An antibody Fv against a FAS1-like dehydratase domain

An arginine projecting from a helix, between hydrophobic side chains and a run of aspartates, was the most distinctive residue of this site on the FAS1-like dehydratase domain-containing protein from Pseudonocardia. All structures and outcomes described here came from computation, not from experiment.

Target sequence: MRVGPTFASRLAPVSDPYEVGREAIRAFAAAVGEPDPVYRDPDAARAQGHPDVIAPPTFVVSLTMRSEVQAAADAFGDIDIADVLHRDQSVVYSRPVRAGDRLVVTSGVSSREVDGRRLLALESDVRTTDGEHVCTTNSAVVYSGPVTR

Starting Fv: VH: DVQLQESGPSLVKPSQTLSLTCSVTGDSIRYRKNSWIRKFPGNRLEYMGFVAENDRTNYNPSLKSRISITRDTSKNQYYLDLNSVTTEDTATYYCANLLNGYWGQGTLVTVSA VL: DIVLTQSPATLSVTPGNSVSLSCRASQSIFFVLHWYQQKSHESPRLLIKYANELLSGIPSRFSGSGSGTDFTLSINSVETEDFGMYFCQQSFQYPETFGGGTKLEIK

This is the structural model for those sequences.
């Protein structure tokens, strides 16, 4: 699935790629209690067929969440994340995120209002700077906060 | 050119209600999160709550049912009422719009017999 | 409530040197952390939104970094007007909370 100009609103292509480092992966894996050596030890990851340590599946969420907040802000004005009442999310990988990846995220948002609450559909496309698709995330959000637009 | 200004008494007796007004110029309060924050002696800041569009409110649970924040969009003002005050409510009170970085000058309120 | 712990409580620095101020959250707040400066007898001034987004009009010597639970405000080449209190604030979850502050003072 292509994520791009069909979104209701998105940021201009991001010129600031995020470089995935081994220590960022290790810190995340430790924080979420993922003990598998593929997240910490390059030799263990290579034994499993990966070029370097890989990130746990939820590692990408902070990258996509920032991009999604910006897309929502571009569409609706400043948003207040504390007003999110409910969030469902799914991630579909072409391959794991791994150390050495240089990632860019493109996000889109659509919404409708029901009973004073906004229902947001957010979609994020995560690629390397070379254009290789890594994952796509889809989020369904119930938002009760103010908008400035 | 956005300005927020607190007004109200500087001295309140224990058990009374503290009432403050935030007057806003240069921007409409209608679609903003109209907040109150206080700073205690010793530099601790506490977010008290807000009133927003459709009179939606959210209050810090630490203030329980003592707090009420209301607004009058025709006057472009919003208000704080804090009931049953004690000396522990002595603080500098600010009105603010945190998302935009706008703060009033602050008003010191002393609760003393 | 999400507790924000700032360290150090006081940081003495000679103008021209660089400093880093720490803010640690009691649970992940992703990137939803903001930095304020408050000088004596003034209202707080928002410096940085969302961990690293510098507000318009704030000098480029200020920068922010971090995510999750650990956040840093950096000031490269501190100037005399930078002395005062610095607070972090989270808006990830109600009630919004502030850190206890770091006092930046002349050495």
């Amino acid at each position: 699935m292509r994520v791009g100009p069909t979104f209701a609103s998105r940021l201009a292509p991001v010129s600031d790629p995020y470089e995935v480092g081994r220590e960022a992966i290790r810190a995340f894996a430790a924080a979420v209690g993922e003990p598998d050596p593929v997240y910490r030890d390059p030799d263990a990851a290579r034994a499993q067929g990966h070029p370097d340590v890989i990130a746990p599946p939820t590692f990408v969420v902070s990258l996509t969440m920032r991009s999604e907040v910006q897309a929502a802000a571009d569409a609706f004005g400043d948003i207040d994340i504390a007003d999110v009442l409910h969030r469902d999310q799914s991630v579909v990988y072409s391959r794991p995120v791994r150390a050495g990846d240089r990632l860019v995220v493109t996000s889109g948002v659509s919404s409708r209002e029901v009973d004073g609450r906004r229902l947001l559909a957010l979609e994020s496309d995560v690629r390397t700077t070379d254009g290789e698709h890594v994952c796509t995330t889809n989020s369904a959000v119930v938002y009760s906060g103010p908008v400035t637009r | 050119d956005v300005q927020l200004q607190e007004s109200g008494p500087s001295l309140v007796k224990p058990s009374q209600t503290l009432s403050l007004t935030c007057s806003v110029t240069g921007d409409s309060i209608r679609y903003r999160k109209n907040s109150w924050i206080r700073k205690f002696p010793g530099n601790r800041l506490e977010y008290m709550g807000f009133v927003a569009e459709n009179d939606r409110t959210n209050y810090n649970p630490s203030l329980k049912s003592r707090i009420s924040i209301t607004r009058d969009t025709s006057k472009n003002q919003y208000y704080l009422d804090l009931n049953s005050v004690t000396t522990e409510d002595t603080a500098t009170y600010y009105c603010a719009n945190l998302l935009n970085g706008y703060w009033g000058q602050g008003t010191l309120v002393t609760v003393s017999a | 409530d999400i507790v924000l712990t700032q360290s150090p409580a006081t940081l003495s620095v000679t103008p021209g040197n660089s400093v880093s101020l720490s803010c640690r959250a009691s649970q992940s707040i992703f990137f939803v952390l903001h930095w304020y400066q408050q000088k004596s007898h003034e209202s707080p001034r928002l410096l940085i939104k969302y961990a690293n987004e510098l507000l318009s009009g704030i000098p480029s010597r200020f920068s922010g970094s971090g995510s999750g639970t650990d956040f840093t405000l950096s000031i490269n080449s501190v100037e005399t007007e930078d002395f005062g209190m610095y607070f972090c604030q989270q808006s990830f979850q109600y009630p919004e909370t502030f850190g206890g502050g770091t006092k930046l003072e002349i050495k």

Numbering is sequential along each chain; binder residues are marked VH or VL, and unmarked residues are the target's. In the starting model, VL Tyr50, VL Asn52 and VL Glu53 held that arginine, Arg66. VL Phe30, VL Phe31 and VL Phe92 covered the hydrophobic surface around Met65 and Ile81, while VH Lys33 formed salt bridges with Asp80 and Asp83.

Round 1. VH K33R replaced the CDR-H1 lysine that lay against Asp80 and paired with both it and Asp83. The variant's predicted affinity for the target decreased, and the starting Fv remained the working design. The arginine could not be placed reliably. Since the charge was preserved, the broader guanidinium group may have fitted less well between the aspartates.

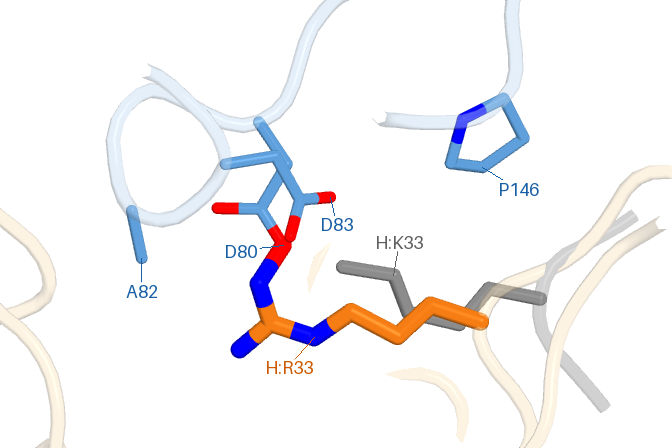
VH K33R is shown with Asp80, Ala82, Asp83 and Pro146, with the old side chain gray, the new one orange and the target's residues blue. Here and below, any dashes link polar atoms that lie close in one sampled model; a bond that most other predictions lack is treated as absent in the text.

Round 2. VL S91M changed a CDR-L3 serine whose backbone hydrogen-bonded to that of Ala82. The variant was predicted to outperform the working design as a binder, and took its place. The methionine only grazed Asp80, Ile81 and Ala82, and the backbone bond was gone, so the contacts did not explain the gain.

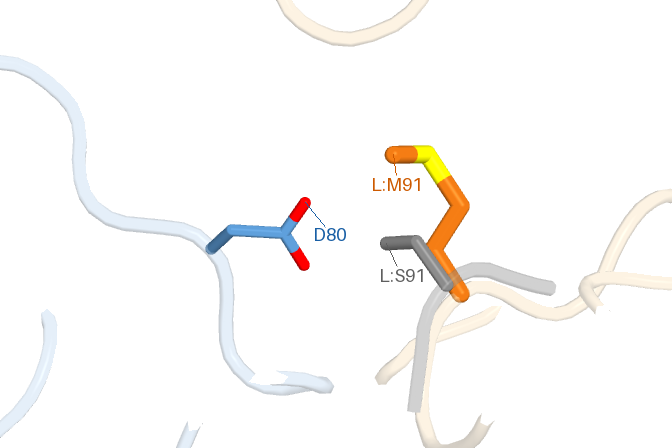
VL S91M is shown beside Asp80.

Round 3. VL F30R put arginine in place of a CDR-L1 phenylalanine that rested on Ser62 and Met65. In silico, the substitution lowered affinity sharply, and it was dropped. No dependable pose emerged. A flexible, charged side chain was probably a poor replacement for a flat ring against methionine.

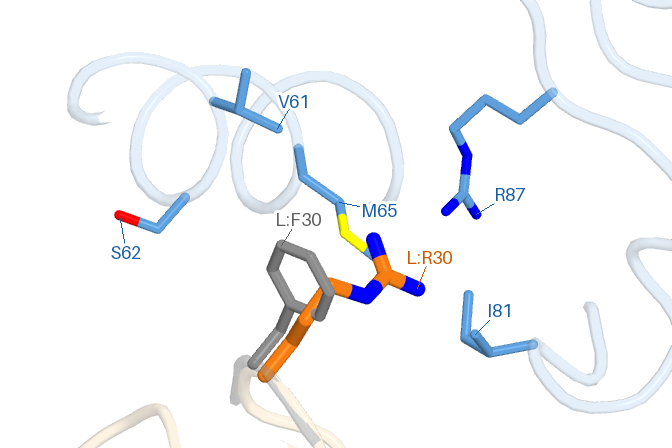
VL F30R is overlaid on the earlier pose, with Val61, Ser62, Met65, Ile81 and Arg87.

Round 4. VL F31Y added a hydroxyl to the neighboring ring, which sat against Met65, Arg66 and Val69. The computed result was a large setback, and phenylalanine stayed. The tyrosine's position was uncertain, but this largely nonpolar spot may have offered the hydroxyl neither room nor a hydrogen-bond partner.

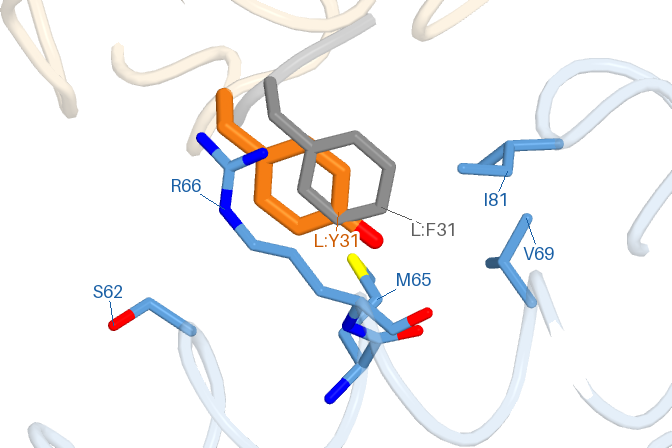
VL F31Y is shown among Ser62, Met65, Arg66, Val69 and Ile81.

Round 5. VH Y31A and VL A51R altered a CDR-H1 tyrosine that brushed Pro146 and Thr148 and a CDR-L2 alanine in light contact with Arg66. The pair was predicted to disfavor complex formation strongly and was discarded. Neither new residue had a reliable position. Repulsion between the added arginine and Arg66 was plausible, but its cost could not be separated from that of removing the tyrosine.

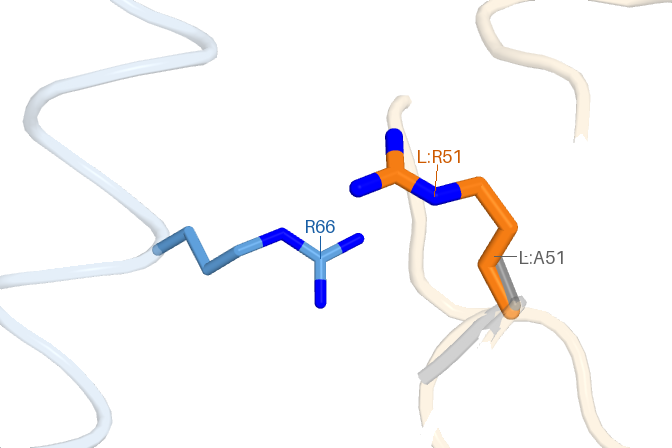
VL A51R is overlaid on the earlier pose beside Arg66.

Round 6. VH R32Q and VH L99Y replaced a CDR-H1 arginine that just reached Thr148 and a CDR-H3 leucine lying against Asp78. Modelled affinity fell steeply, and neither was kept. The new contacts were unresolved. Tyrosine may have crowded the Asp78 loop, or losing a positive charge may have weakened attraction to the acidic site.

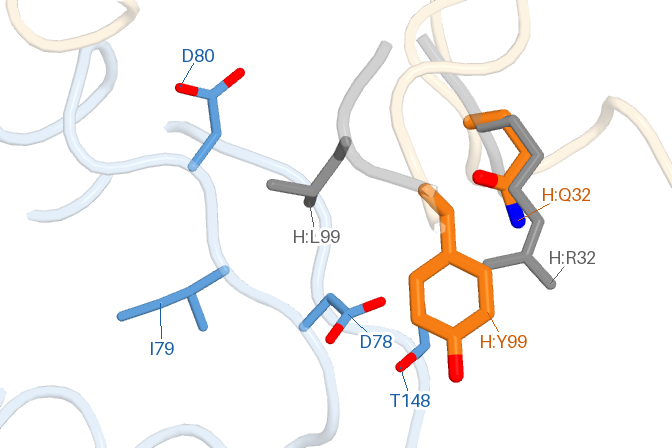
VH L99Y and VH R32Q are overlaid on the earlier pose, with Asp78, Ile79, Asp80 and Thr148.

Round 7. VH Y31R and VH R32N changed the tyrosine that skimmed Pro146 and Thr148 along with the arginine at the edge of Thr148. The working design was expected to remain by far the better binder, and it stood. The variant had no trustworthy pose, and such faint original contacts did not explain so large a loss.

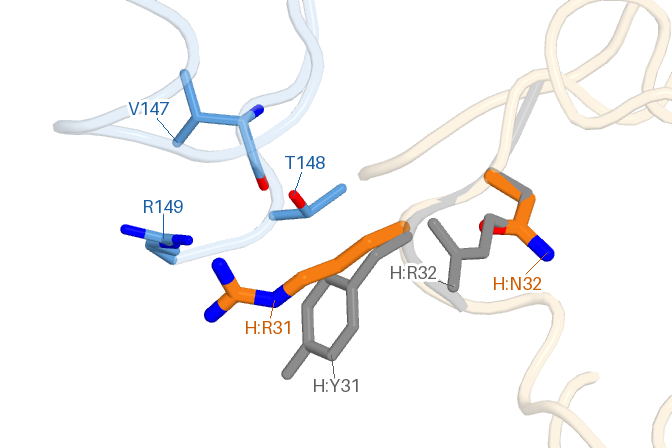
VH Y31R and VH R32N are overlaid on the earlier pose near Val147, Thr148 and Arg149.

Round 8. VH L99M exchanged the leucine on Asp78, while VL Y94F removed the hydroxyl of a CDR-L3 tyrosine that lay on Ala82 and Asp83 and hydrogen-bonded to the latter. In silico, affinity dropped greatly, and both were set aside. Neither side chain was placed with confidence. Phenylalanine could not have made that hydrogen bond, but the more flexible methionine may also have contributed.

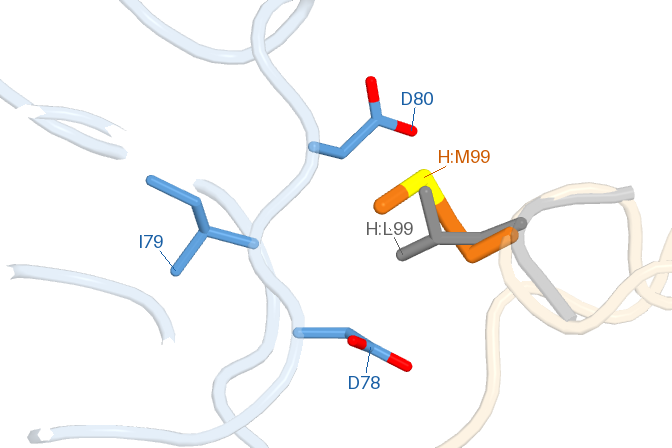
VH L99M is overlaid on the earlier pose, with Asp78, Ile79 and Asp80.

Round 9. VL Y50L replaced the CDR-L2 tyrosine whose backbone hydrogen-bonded to Arg66. The prediction was a major setback, so the working design was unchanged. Leucine had no well-defined pose. It offered the same backbone groups, which suggested that the tyrosine side chain had a role of its own.

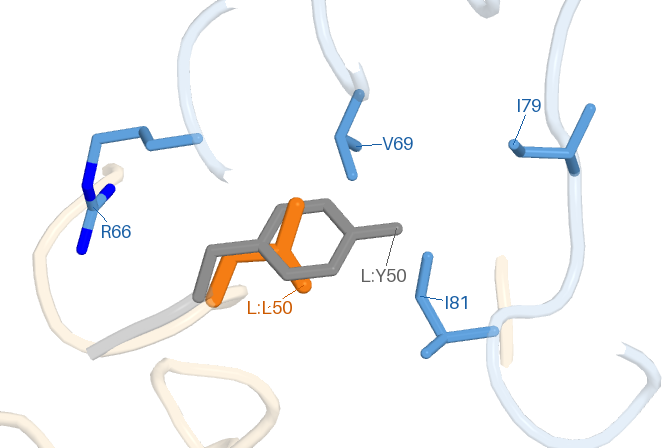
VL Y50L is overlaid on the earlier pose, with Arg66, Val69, Ile79 and Ile81.

Round 10. VL Y50G removed the side chain altogether from the same backbone partner of Arg66. In the model this heavily disfavored complex formation, and it was not adopted. No contacts could be assigned. Glycine may have left a gap and loosened the loop that held Arg66.

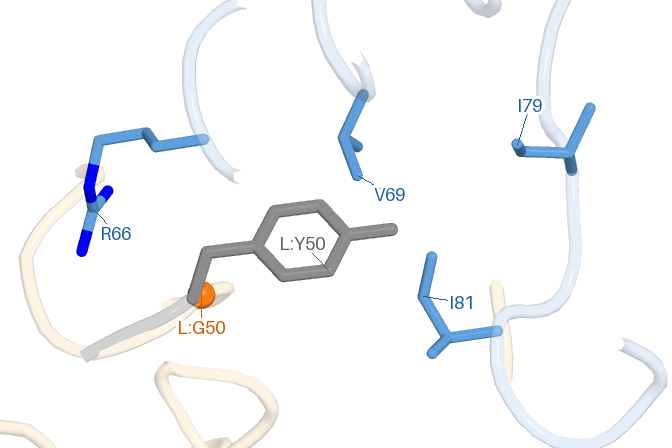
VL Y50G is overlaid on the earlier pose near Arg66, Val69, Ile79 and Ile81.

Round 11. VL Y50F took only the hydroxyl from the tyrosine whose backbone bonded to Arg66. Predicted affinity decreased greatly, and tyrosine was retained. The pose was again uncertain, but leucine, glycine and phenylalanine all lacked the hydroxyl. The tyrosine had hydrogen-bonded to the backbone of Ile79 in the starting model, a tentative explanation because that bond was not among its contacts in the working design.

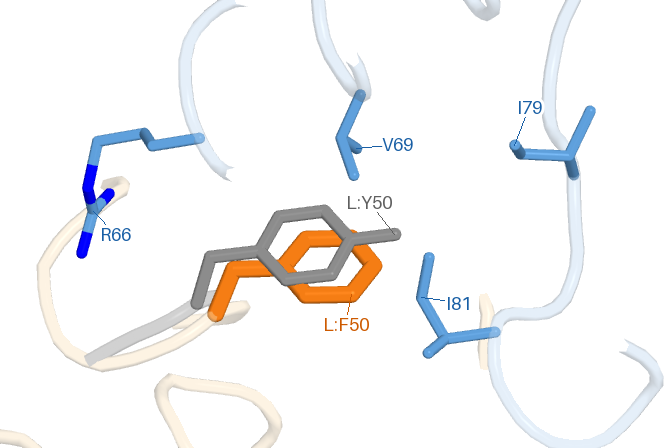
VL Y50F is overlaid on the earlier pose among Arg66, Val69, Ile79 and Ile81.

Round 12. VH N100K and VL E96K replaced a CDR-H3 asparagine that scarcely met Asp78 and a CDR-L3 glutamate close to the like-charged Asp80. The variant was predicted to outperform the working design, and both were carried forward. VH Lys100 lay against Asp78 and formed a salt bridge with it, and VL Lys96 formed one with Asp80. VL Tyr94 moved its hydrogen bond from Asp83 to Asp80, VH Arg56 lost its bridge to Asp83, and VH Lys33 left Pro146. Better charge matching with the acidic loop probably outweighed those losses, though neither lysine was introduced alone.

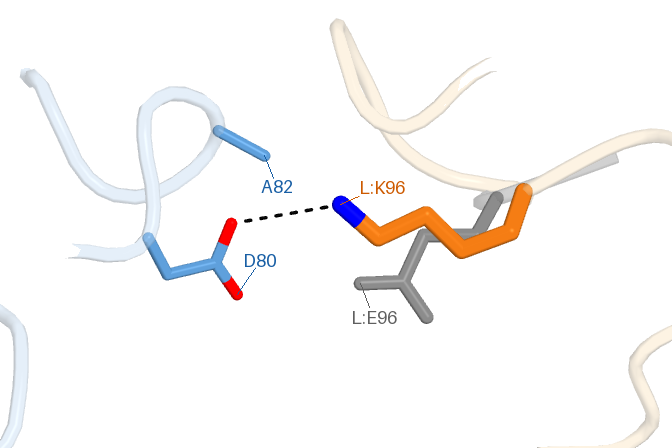
VL E96K is shown with Asp80 and Ala82.

Round 13. VH K100H exchanged the lysine now paired with Asp78. In silico, affinity was essentially unaltered, and lysine stayed. Histidine hydrogen-bonded to Asp78, and VL Phe30 gained contact with Val61. A polar partner for Asp78 therefore seemed to serve about as well as a full salt bridge.

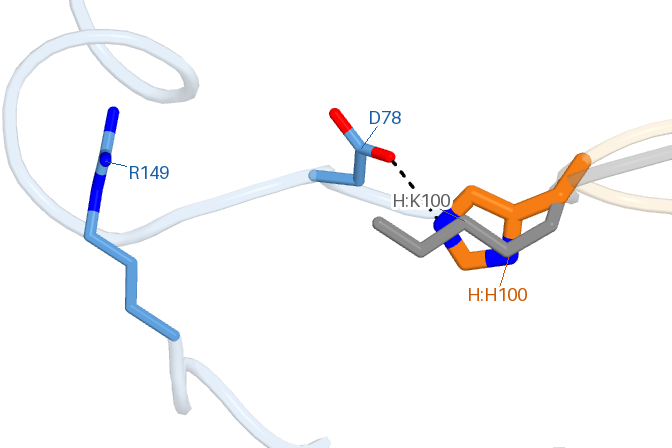
VH K100H is shown with Asp78 and Arg149.

Round 14. VH R30K changed a CDR-H1 arginine with no lasting target contact, and VL M91S returned the methionine grazing Asp80 and Ala82 to serine. The computed result was an improvement, and this became the working design. VH Lys30 also stayed off the target, but VL Ser91 regained its backbone bond with Ala82, and VH Arg56 and VL Tyr94 recovered their bonds to Asp83. Those contacts may explain the gain. Since methionine had been favored in round 2, the preference may have shifted with the new lysines, although a contribution from VH R30K could not be excluded.

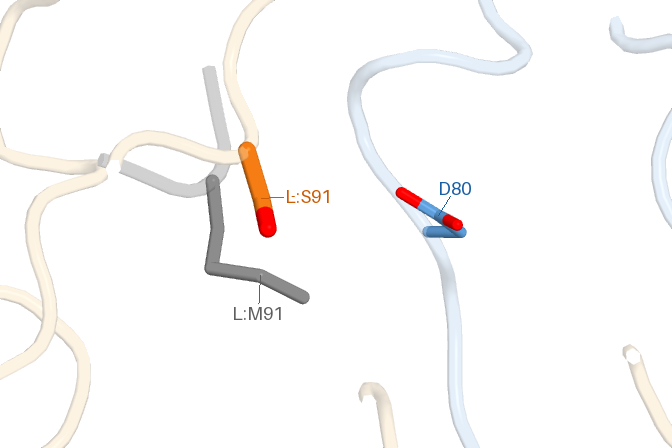
VL M91S is shown beside Asp80.

Round 15. VH R32S and VH A52D replaced the arginine that brushed Thr148 and a CDR-H2 alanine without persistent target contact. Together they were predicted to leave complex formation about unaffected, and were not kept. Neither new residue engaged the target. VH Arg56 traded its Asp83 bridge for a hydrogen bond to the Ser144 backbone, VL Tyr50 settled against Ile81, and VH Lys33 lost its packing against Asp80. These shifts may have cancelled out, and VH Arg32 appeared dispensable in this setting.

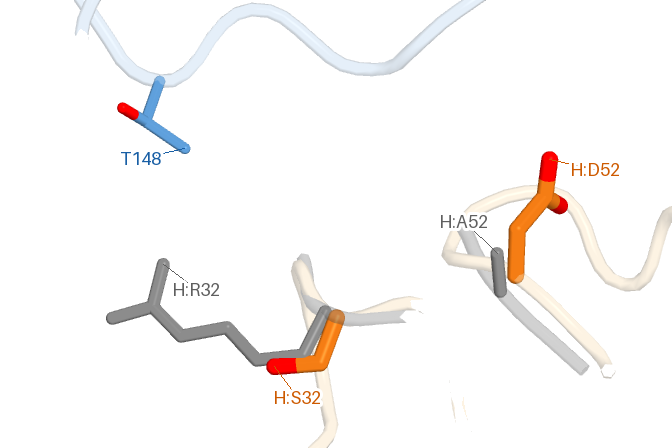
VH R32S and VH A52D are shown with Thr148.

Round 16. VH A52D and VH G101D put aspartates at CDR-H2 and CDR-H3 positions that made no consistent target contact. Predicted affinity was roughly maintained, and the working design stood. Neither aspartate engaged the target. VL Tyr50 gained contact with Ile81 as VL Phe92 lost it, while the VH Lys33 packing on Asp80 and the VH Arg56 bridge to Asp83 lapsed. The added charges were probably too far from the target's aspartates to cost much.

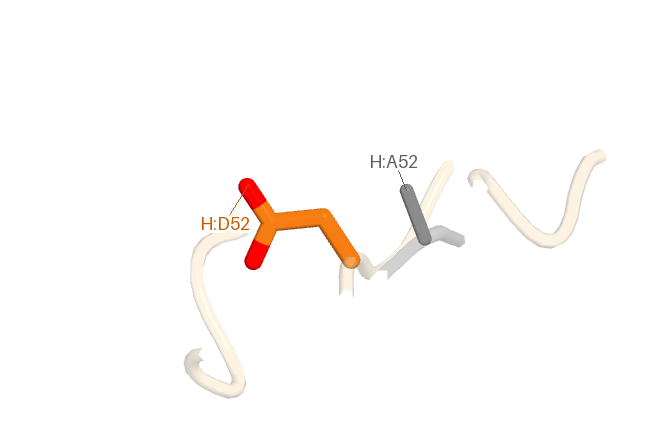
VH A52D is shown with no target residue near enough to be drawn.

Round 17. VH G101D alone changed the glycine that stood clear of the target. The variant was expected to about match the working design as a binder, and did not replace it. The aspartate found no stable partner. VH Tyr31 gained packing against Thr148, perhaps offsetting the loss of the VH Arg56 bridge to Asp83 and the VL Phe92 contact with Ile81.

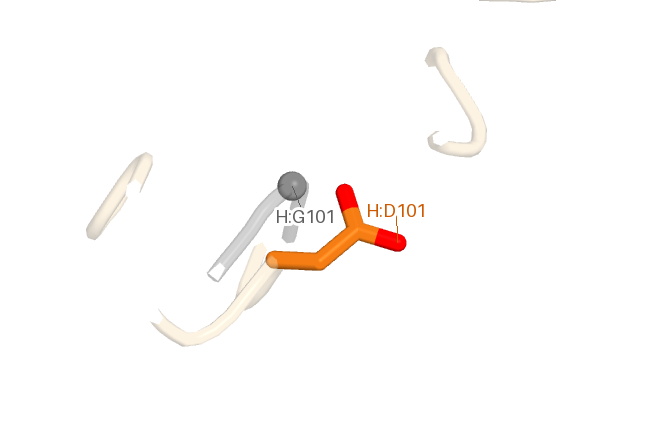
VH G101D is shown with no target residue within drawing range.

The best design overall came from round 14. It differed from the start by VH R30K, VH N100K and VL E96K, with VL Ser91 restored. It was predicted to bind far better than the starting Fv, though its modelled interface was only moderately confident.

Final Fv: VH: DVQLQESGPSLVKPSQTLSLTCSVTGDSIKYRKNSWIRKFPGNRLEYMGFVAENDRTNYNPSLKSRISITRDTSKNQYYLDLNSVTTEDTATYYCANLLKGYWGQGTLVTVSA VL: DIVLTQSPATLSVTPGNSVSLSCRASQSIFFVLHWYQQKSHESPRLLIKYANELLSGIPSRFSGSGSGTDFTLSINSVETEDFGMYFCQQSFQYPKTFGGGTKLEIK

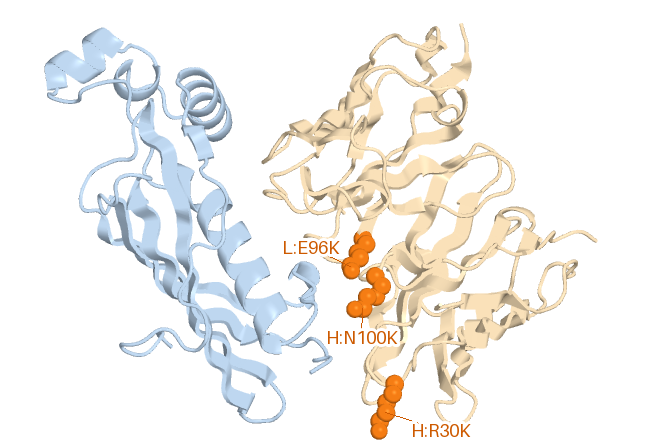
The final complex is shown with the target pale blue, the binder pale orange and the side chains that differ from the start as orange spheres.

The predictions favored a binder that met the target's aspartates with positive or hydrogen-bonding side chains: lysine at VH 33 for Asp80 and Asp83, lysine at VL 96 for Asp80, and lysine or histidine at VH 100 for Asp78. In the best model, VH Arg56 and VL Tyr94 also held Asp83, and VL Ser91 bonded to the Ala82 backbone. Over the helix bearing Met65, they favored phenylalanine at VL 30 and VL 31 and tyrosine at VL 50, with the untested VL Asn52 and VL Glu53 pairing with Arg66.

The predictions argued against arginine at VH 33 or VL 30, an added hydroxyl at VL 31, and every replacement tried at VL 50. With less certainty, because the substitutions came in pairs, they also argued against an acid beside Asp80, an arginine beside Arg66, and changes to VH Tyr31, VH Leu99 or VL Tyr94. Aspartate was tolerated without predicted benefit at VH 52 and VH 101, away from the target.